# Shaping a helical minibinder against an SMI1/KNR4 family protein

An isoleucine in one of the target's loops sits among side chains from both helices of the starting binder, a 67-residue miniprotein. The target is an SMI1/KNR4 family protein from Hyphomicrobiales, possibly a single domain of it. All structures and binding outcomes here come from prediction, and none is measured.

Target sequence: MDMVDLSQWFRNWHGNPGATSDVVEIEQSRLGIALPGEYLDFVRQSNGGMGFVGDAYVDFWRIDELRQFNSECESHIYAPGILLFGTNGGNDGYGFDFREPVVRFVRIPLIGMALDMIEHLGDTFGAFLSNISSDQ

Starting binder: MTEEERREINRKMHMLELVELNKFTQEVKEALESSDNSEDLRDALFEVEIAAQEYMEEREEFLKELR

Co-folded model of the target and the binder:
């Protein structure tokens, strides 16, 4: 997977400036988990943002927003083991599933958030983007 | 107001509505599970959750006009 060229994945992209290595290290330390490498490559180029992956609208949060938004959503209560990192601008949340040794990318409803509603979207950020880009 | 500031306000409003709607529906569901109440009441509140989800999904459909 090659995350170097954002225009390969994104259309009408309103991205934030890339996060520094210090910010990435600090936020992973505060989260207490290691985030997938391709996702961190993306964050270093564009620290989240809003736009389109294929026909899908996405709102990927800044890495320094993950702790706050997940606390506000109470994901630790409604979907323990899931860390949200963005939305489709509607009711789909996008998250990391760290209940197993290999971190997976998942979709979960934001209203009605529950582990039994999880849909697996891939084992890498690139696979995740490919899967949501083919959504209708 | 710049376009960037407008986008940031819109995403924050989305999160505020989402958090309040999810919390409301989850707390009601938990209260119903801990009480002896009618099936009709539980069905009605499940329909409220569905309506809240559909309300939020309409935001996504509107945003697709921007692609």
């Amino acid at each position: 997977m090659d995350m170097v060229d954002l225009s390969q994945w994104f259309r009408n992209w309103h991205g934030n400036p890339g996060a520094t290595s210090d910010v990435v290290e600090i936020e992973q330390s505060r989260l207490g988990i290691a985030l997938p490498g391709e996702y961190l490559d993306f964050v270093r180029q564009s620290n989240g943002g809003m736009g389109f992956v294929g026909d899908a609208y996405v709102d990927f949060w800044r890495i320094d927003e993950l702790r706050q938004f997940n606390s506000e959503c109470e994901s630790h209560i409604y979907a323990p083991g899931i860390l949200l990192f963005g939305t489709n601008g509607g009711n789909d949340g996008y998250g990391f599933d760290f209940r197993e040794p290999v971190v997976r990318f998942v979709r979960i409803p934001l209203i009605g958030m529950a582990l039994d509603m999880i849909e697996h979207l891939g084992d890498t950020f690139g696979a995740f983007l490919s899967n949501i880009s083919s959504d209708q | 107001m710049t376009e960037e500031e407008r986008r940031e306000i819109n995403r924050k409003m989305h999160m505020l509505e989402l958090v309040e709607l999810n919390k409301f529906t989850q707390e009601v569901k938990e209260a119903l599970e801990s009480s002896d109440n009618s099936e009709d009441l539980r069905d009605a509140l499940f329909e409220v959750e569905i309506a809240a989800q559909e309300y939020m999904e309409e935001r996504e459909e509107f945003l697709k006009e921007l692609r």

Each variant is built on the best design so far and compared with it. A swap carries forward only where stated.

## The acidic patch and the second helix

The first swap is R11M. Binder Arg11, on the first helix, lies against target Met50 and Phe69 and forms salt bridges with Asp59 and Glu65. The variant comes out behind in the prediction, and its placement on the target is uncertain. Methionine is long but uncharged, so the missing salt bridges are a likely cause.

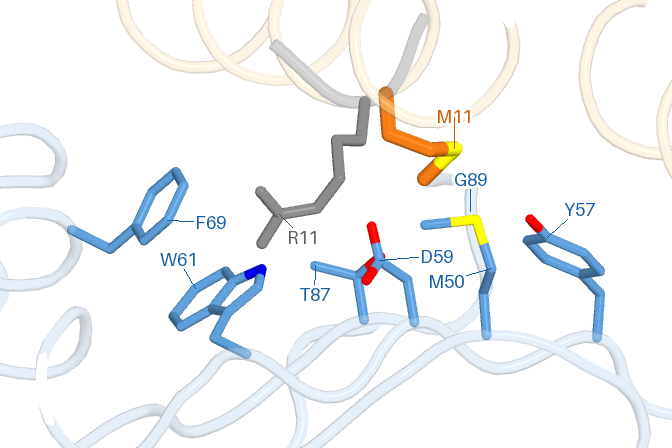
R11M near target Met50, Asp59 and Phe69, with the old side chain in gray, the new one in orange and target residues in blue. Throughout, dashed lines are the polar contacts of just the one model drawn; the discussion ignores those that don't recur across predictions.

Q53E changes a second-helix glutamine that touches target Asn91 and Ile111 and hydrogen-bonds to the Ile111 backbone. Predicted affinity is essentially unchanged. The glutamate makes no lasting contact, which suggests that the glutamine contributes little.

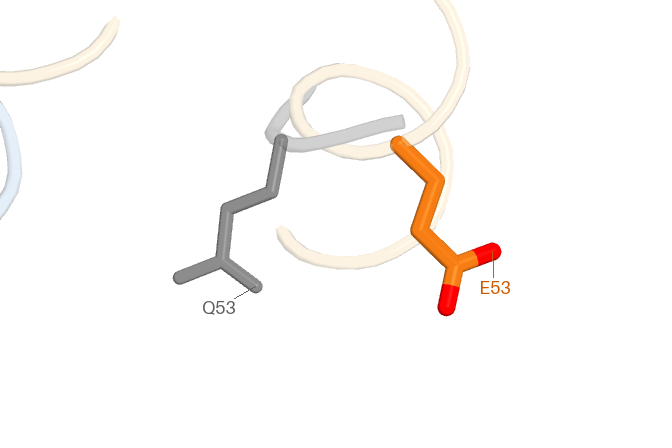
Q53E, with the old binder overlaid on the new pose and no target residue near enough to draw.

R11W puts tryptophan in place of the arginine that bridges target Asp59 and Glu65. This is computed to be unfavorable, and no reliable binding mode emerges. A large ring apparently cannot stand in for the charge.

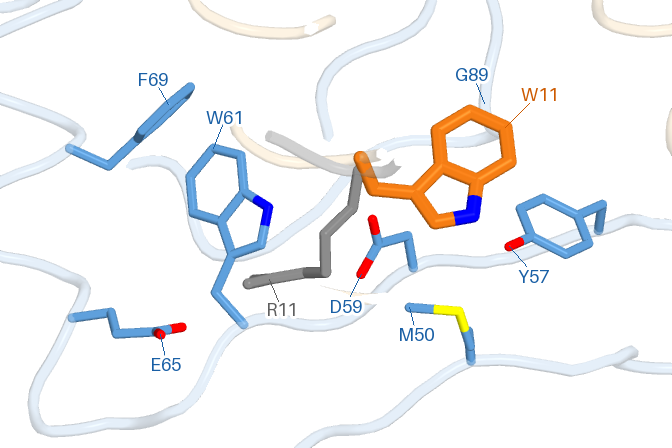
R11W among target Met50, Asp59, Trp61, Glu65 and Phe69.

Near the end of the second helix, K64I replaces a lysine that hydrogen-bonds to the backbone of target Gln136. The prediction is about level. Isoleucine finds no steady partner, and binder Arg67 loses its salt bridge to target Asp55, so both interactions seem dispensable.

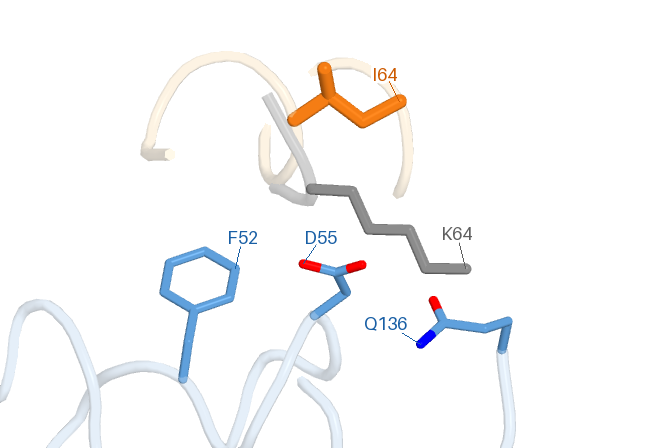
K64I with target Phe52, Asp55 and Gln136.

L63I alters the neighboring leucine, which rests on target Tyr57 and Gly89. The swap is expected to enhance affinity and is carried forward. Isoleucine keeps both contacts and adds target Phe52, so its branching probably suits this aromatic surface better.

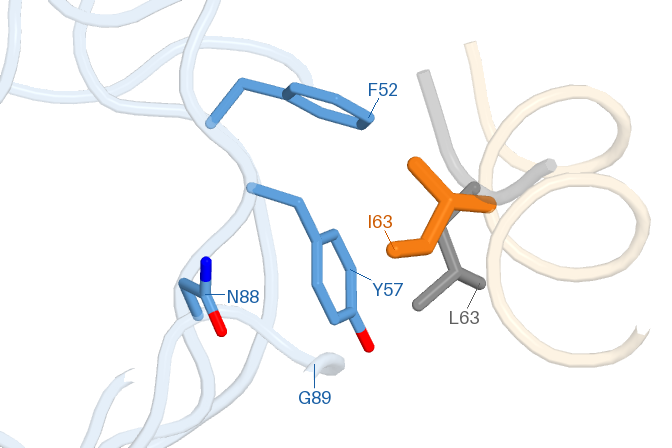
L63I beside target Phe52, Tyr57 and Gly89.

With R11L, leucine replaces the arginine lying across target Met50, Asp59 and Phe69. The variant is expected to be a weaker binder. Leucine touches only Phe69 and forms neither salt bridge, while binder Arg7 loses hold of target His14. Both reach and charge appear to matter.

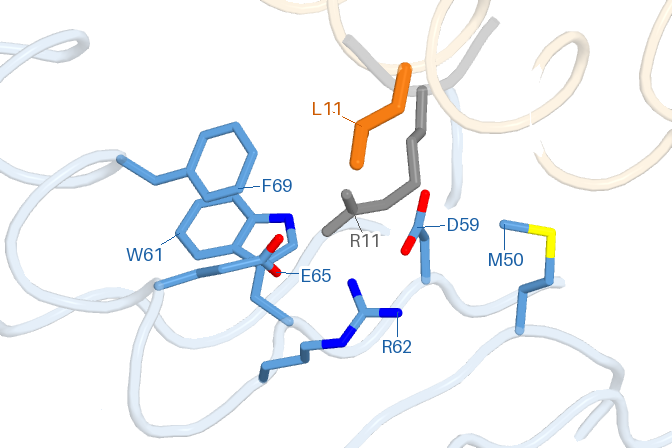
R11L near target Met50, Asp59, Glu65 and Phe69.

R59H changes a second-helix arginine that hydrogen-bonds to the backbone of target Gly89. It comes out behind in the prediction. Histidine keeps that bond and also leans on Gly89, although binder Arg11 slips off target Met50. The local contacts do not explain the setback.

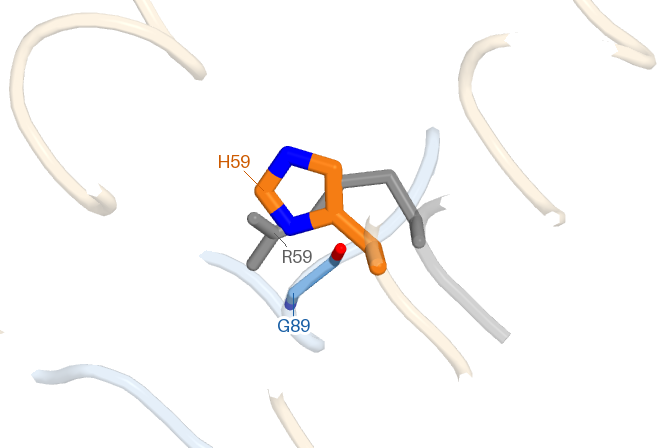
R59H next to target Gly89.

## The face of the first helix

V19F enlarges a valine that sits against Glu72 and Cys73 on a target helix. The swap is computed to be strongly unfavorable. Phenylalanine touches the same pair, but distant binder Leu66 loses target Phe52, and binder Arg67 loses target Asp55. The ring may be too bulky, tilting the binder away at its tail.

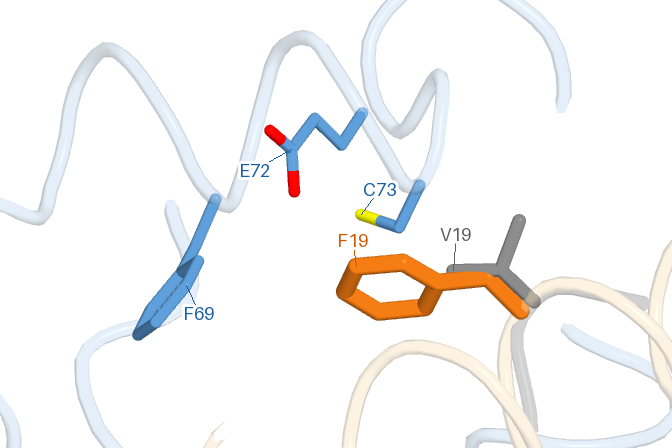
V19F against target Phe69, Glu72 and Cys73.

Q26V replaces a glutamine that lies along target Tyr78 and hydrogen-bonds to the Met113 backbone. This is expected to reduce affinity sharply, and the binder can no longer be placed with confidence. Valine is short and has no side-chain hydrogen-bonding group, so it probably cannot anchor this end of the interface.

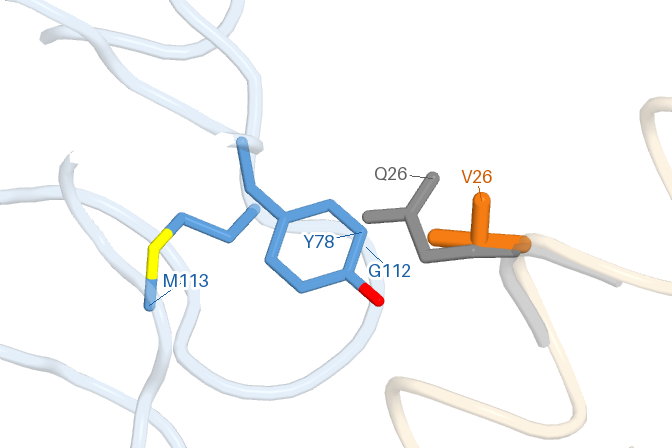
Q26V near target Tyr78, Gly112 and Met113.

The next variant combines R11E and T25G. Binder Arg11 pairs with target Asp59 and Glu65, while binder Thr25 only grazes target Ile111 and Gly112. Together the swaps come out behind in the prediction. Glutamate touches target Met50 and hydrogen-bonds to Tyr57, but brings negative charge close to Asp59, and glycine makes no steady contact. Charge repulsion is plausible, though glycine can also loosen a helix, and the two effects cannot be separated.

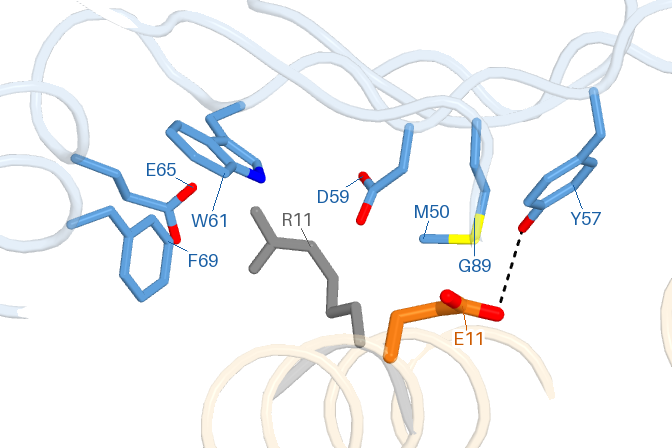
R11E among target Met50, Tyr57, Asp59 and Glu65.

L18I reshapes a leucine that meets target Leu110 and Ile111. The swap is computed to be favorable, and it joins L63I in the best design so far. Isoleucine keeps both partners and reaches target Asn91, while binder His14 gains contact with target Thr87. The same volume in a different shape seems to fit these loops more closely.

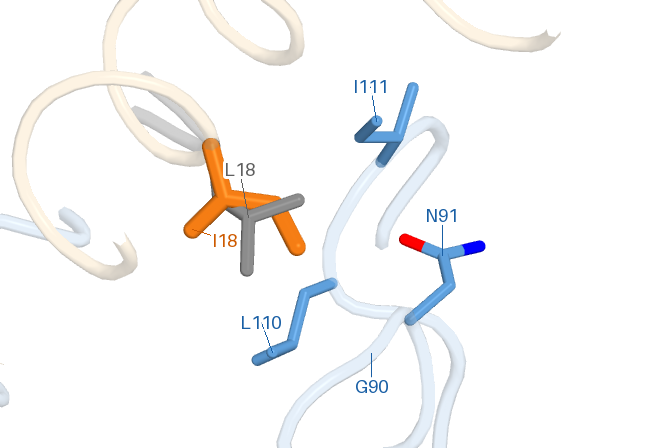
L18I beside target Asn91, Leu110 and Ile111.

One turn along, N22V replaces an asparagine that touches target Leu110 and Ile111 and hydrogen-bonds to the backbone of Gly112 and Met113. The variant is expected to be a much weaker binder. Valine contacts target Tyr78 and Ile111 but makes neither bond, and binder Ile18 loses Ile111. The loop's backbone likely needs a polar partner here.

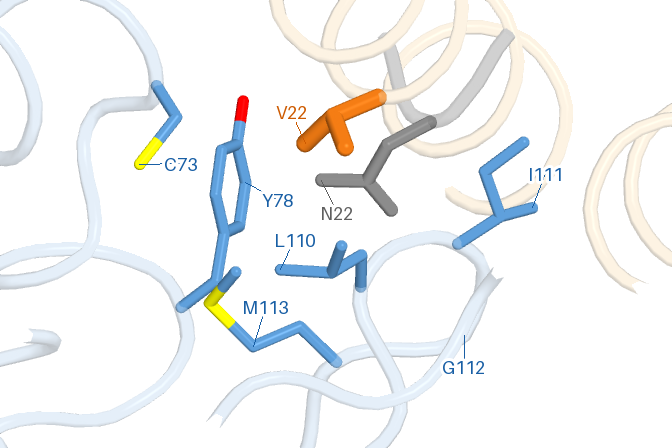
N22V with target Tyr78 and the loop from Leu110 to Met113.

R11Y exchanges the arginine that contacts target Met50, Asp59 and Phe69 and pairs with Glu65. It falls far behind in the prediction. Tyrosine retains only Phe69, and binder Lys12 also loses its salt bridge to Glu65. As with the other replacements here, the loss of positive charge is the likely common cause.

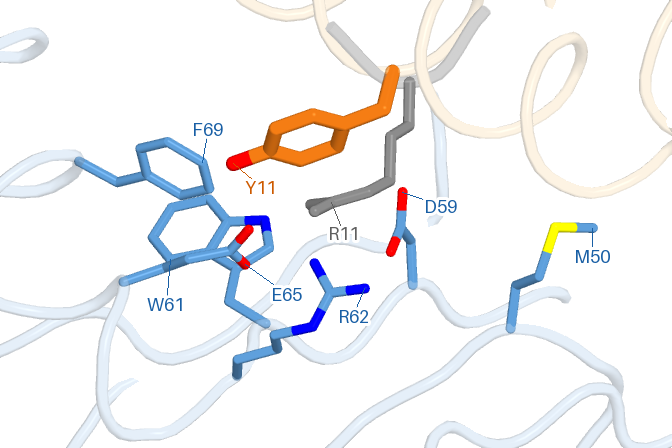
R11Y near target Met50, Asp59, Glu65 and Phe69.

Q26R lengthens the glutamine that spans target Tyr78 and the Met113 backbone. The swap is expected to reduce affinity. Arginine keeps Tyr78, forms a salt bridge with target Glu74 and hydrogen-bonds to the Cys73 backbone, but gives up Met113. Since valine also fares poorly here, that original bond may be worth more than the new ones.

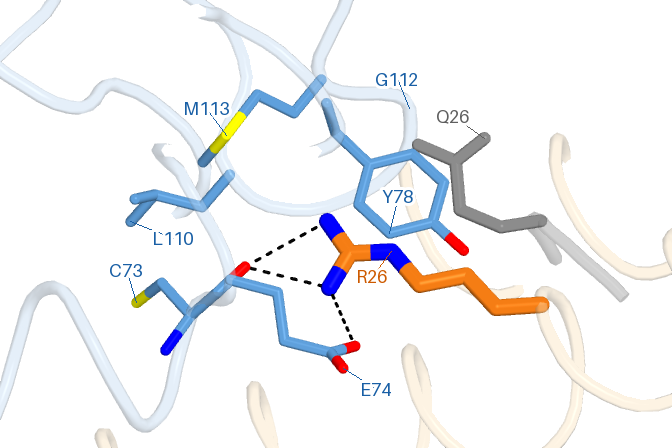
Q26R among target Cys73, Glu74, Tyr78 and Met113.

## The binder's tail and the target's Ile111 loop

R67Y changes the binder's terminal arginine, which touches target Phe52 and hydrogen-bonds to the Asp55 backbone. It is computed to be unfavorable. Tyrosine meets target His14, Phe52 and Tyr57, and its backbone bonds to Asn12. Elsewhere, binder Asn22 and Arg59 lose hydrogen bonds to target Met113 and Gly89, respectively. The new contacts may pull the binder out of position.

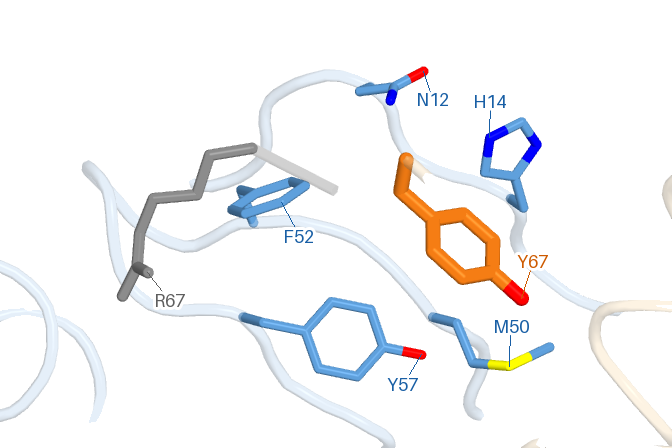
R67Y near target Asn12, His14, Phe52 and Tyr57, with the old binder overlaid on the new pose.

I18F and K29S arrive together. Binder Ile18 sits against target Asn91, Leu110 and Ile111, whereas binder Lys29 has no regular partner. A much weaker binder is expected. Phenylalanine keeps Leu110 but trades the other two for target Cys73 and Met113, and binder Leu21 loses target Ile111. Serine stays clear of the target. Crowding by the ring is a reasonable inference, although neither swap is tested alone.

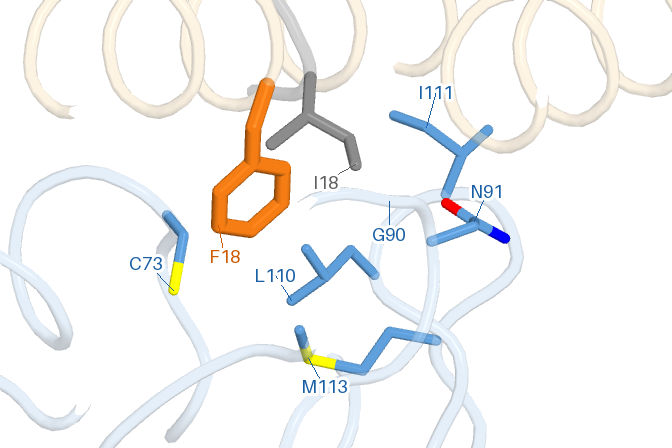
I18F among target Cys73, Asn91, Leu110, Ile111 and Met113.

T25Y and M56L change one residue on each helix. Binder Thr25 just brushes target Ile111, and binder Met56 rests on target Gly90 and Asn91. The pair comes out far ahead in the prediction and is kept. Tyrosine lies over Ile111 and Gly112, while leucine holds methionine's contacts and adds Ile111. Enclosing that isoleucine from both helices probably outweighs the lost bond between binder Asn22 and target Met113, but neither swap can be credited alone.

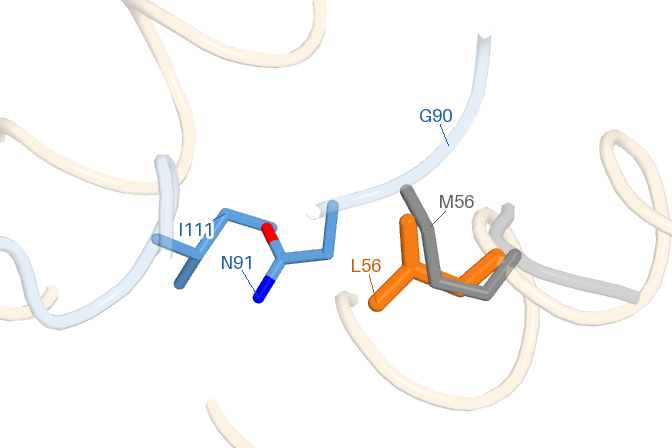
M56L against target Gly90, Asn91 and Ile111.

## What the target wants

The best design overall carries L18I, T25Y, M56L and L63I. It is expected to be a much stronger binder than the starting design, and its interface is modelled with confidence.

Final binder: MTEEERREINRKMHMLEIVELNKFYQEVKEALESSDNSEDLRDALFEVEIAAQEYLEEREEFIKELR

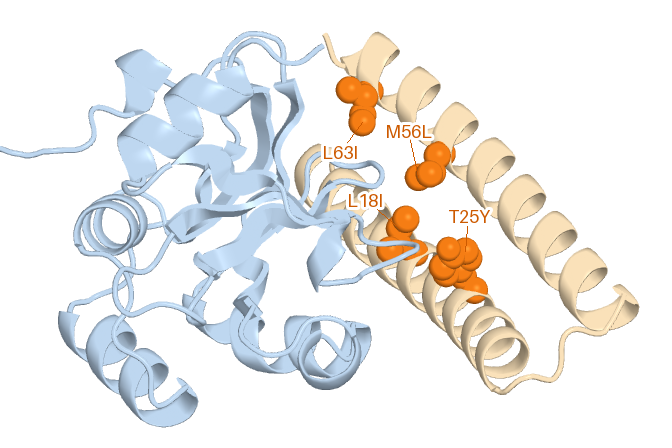
The final complex, with the target in pale blue, the binder in pale orange and the changed side chains as orange spheres.

The predictions favor a hydrophobic collar around target Ile111, supplied by binder Ile18, Leu21, Tyr25, Ala52 and Leu56, with Tyr25 and Leu56 supported only as a pair. They also favor isoleucine at binder position 63, against target Phe52 and Tyr57.

Among polar contacts, the predictions favor binder Arg11 at target Asp59 and Glu65, and the amides of binder Asn22 and Gln26 at the backbone of target Gly112 and Met113. Binder Arg59 and Arg67 are also preferred over the one alternative tried for each, while positions 53 and 64 tolerate their swaps.

The changes to avoid, by these predictions, are removing the positive charge at binder position 11, replacing the amides at 22 or 26, and putting a bulky ring at 19 or, less certainly, at 18.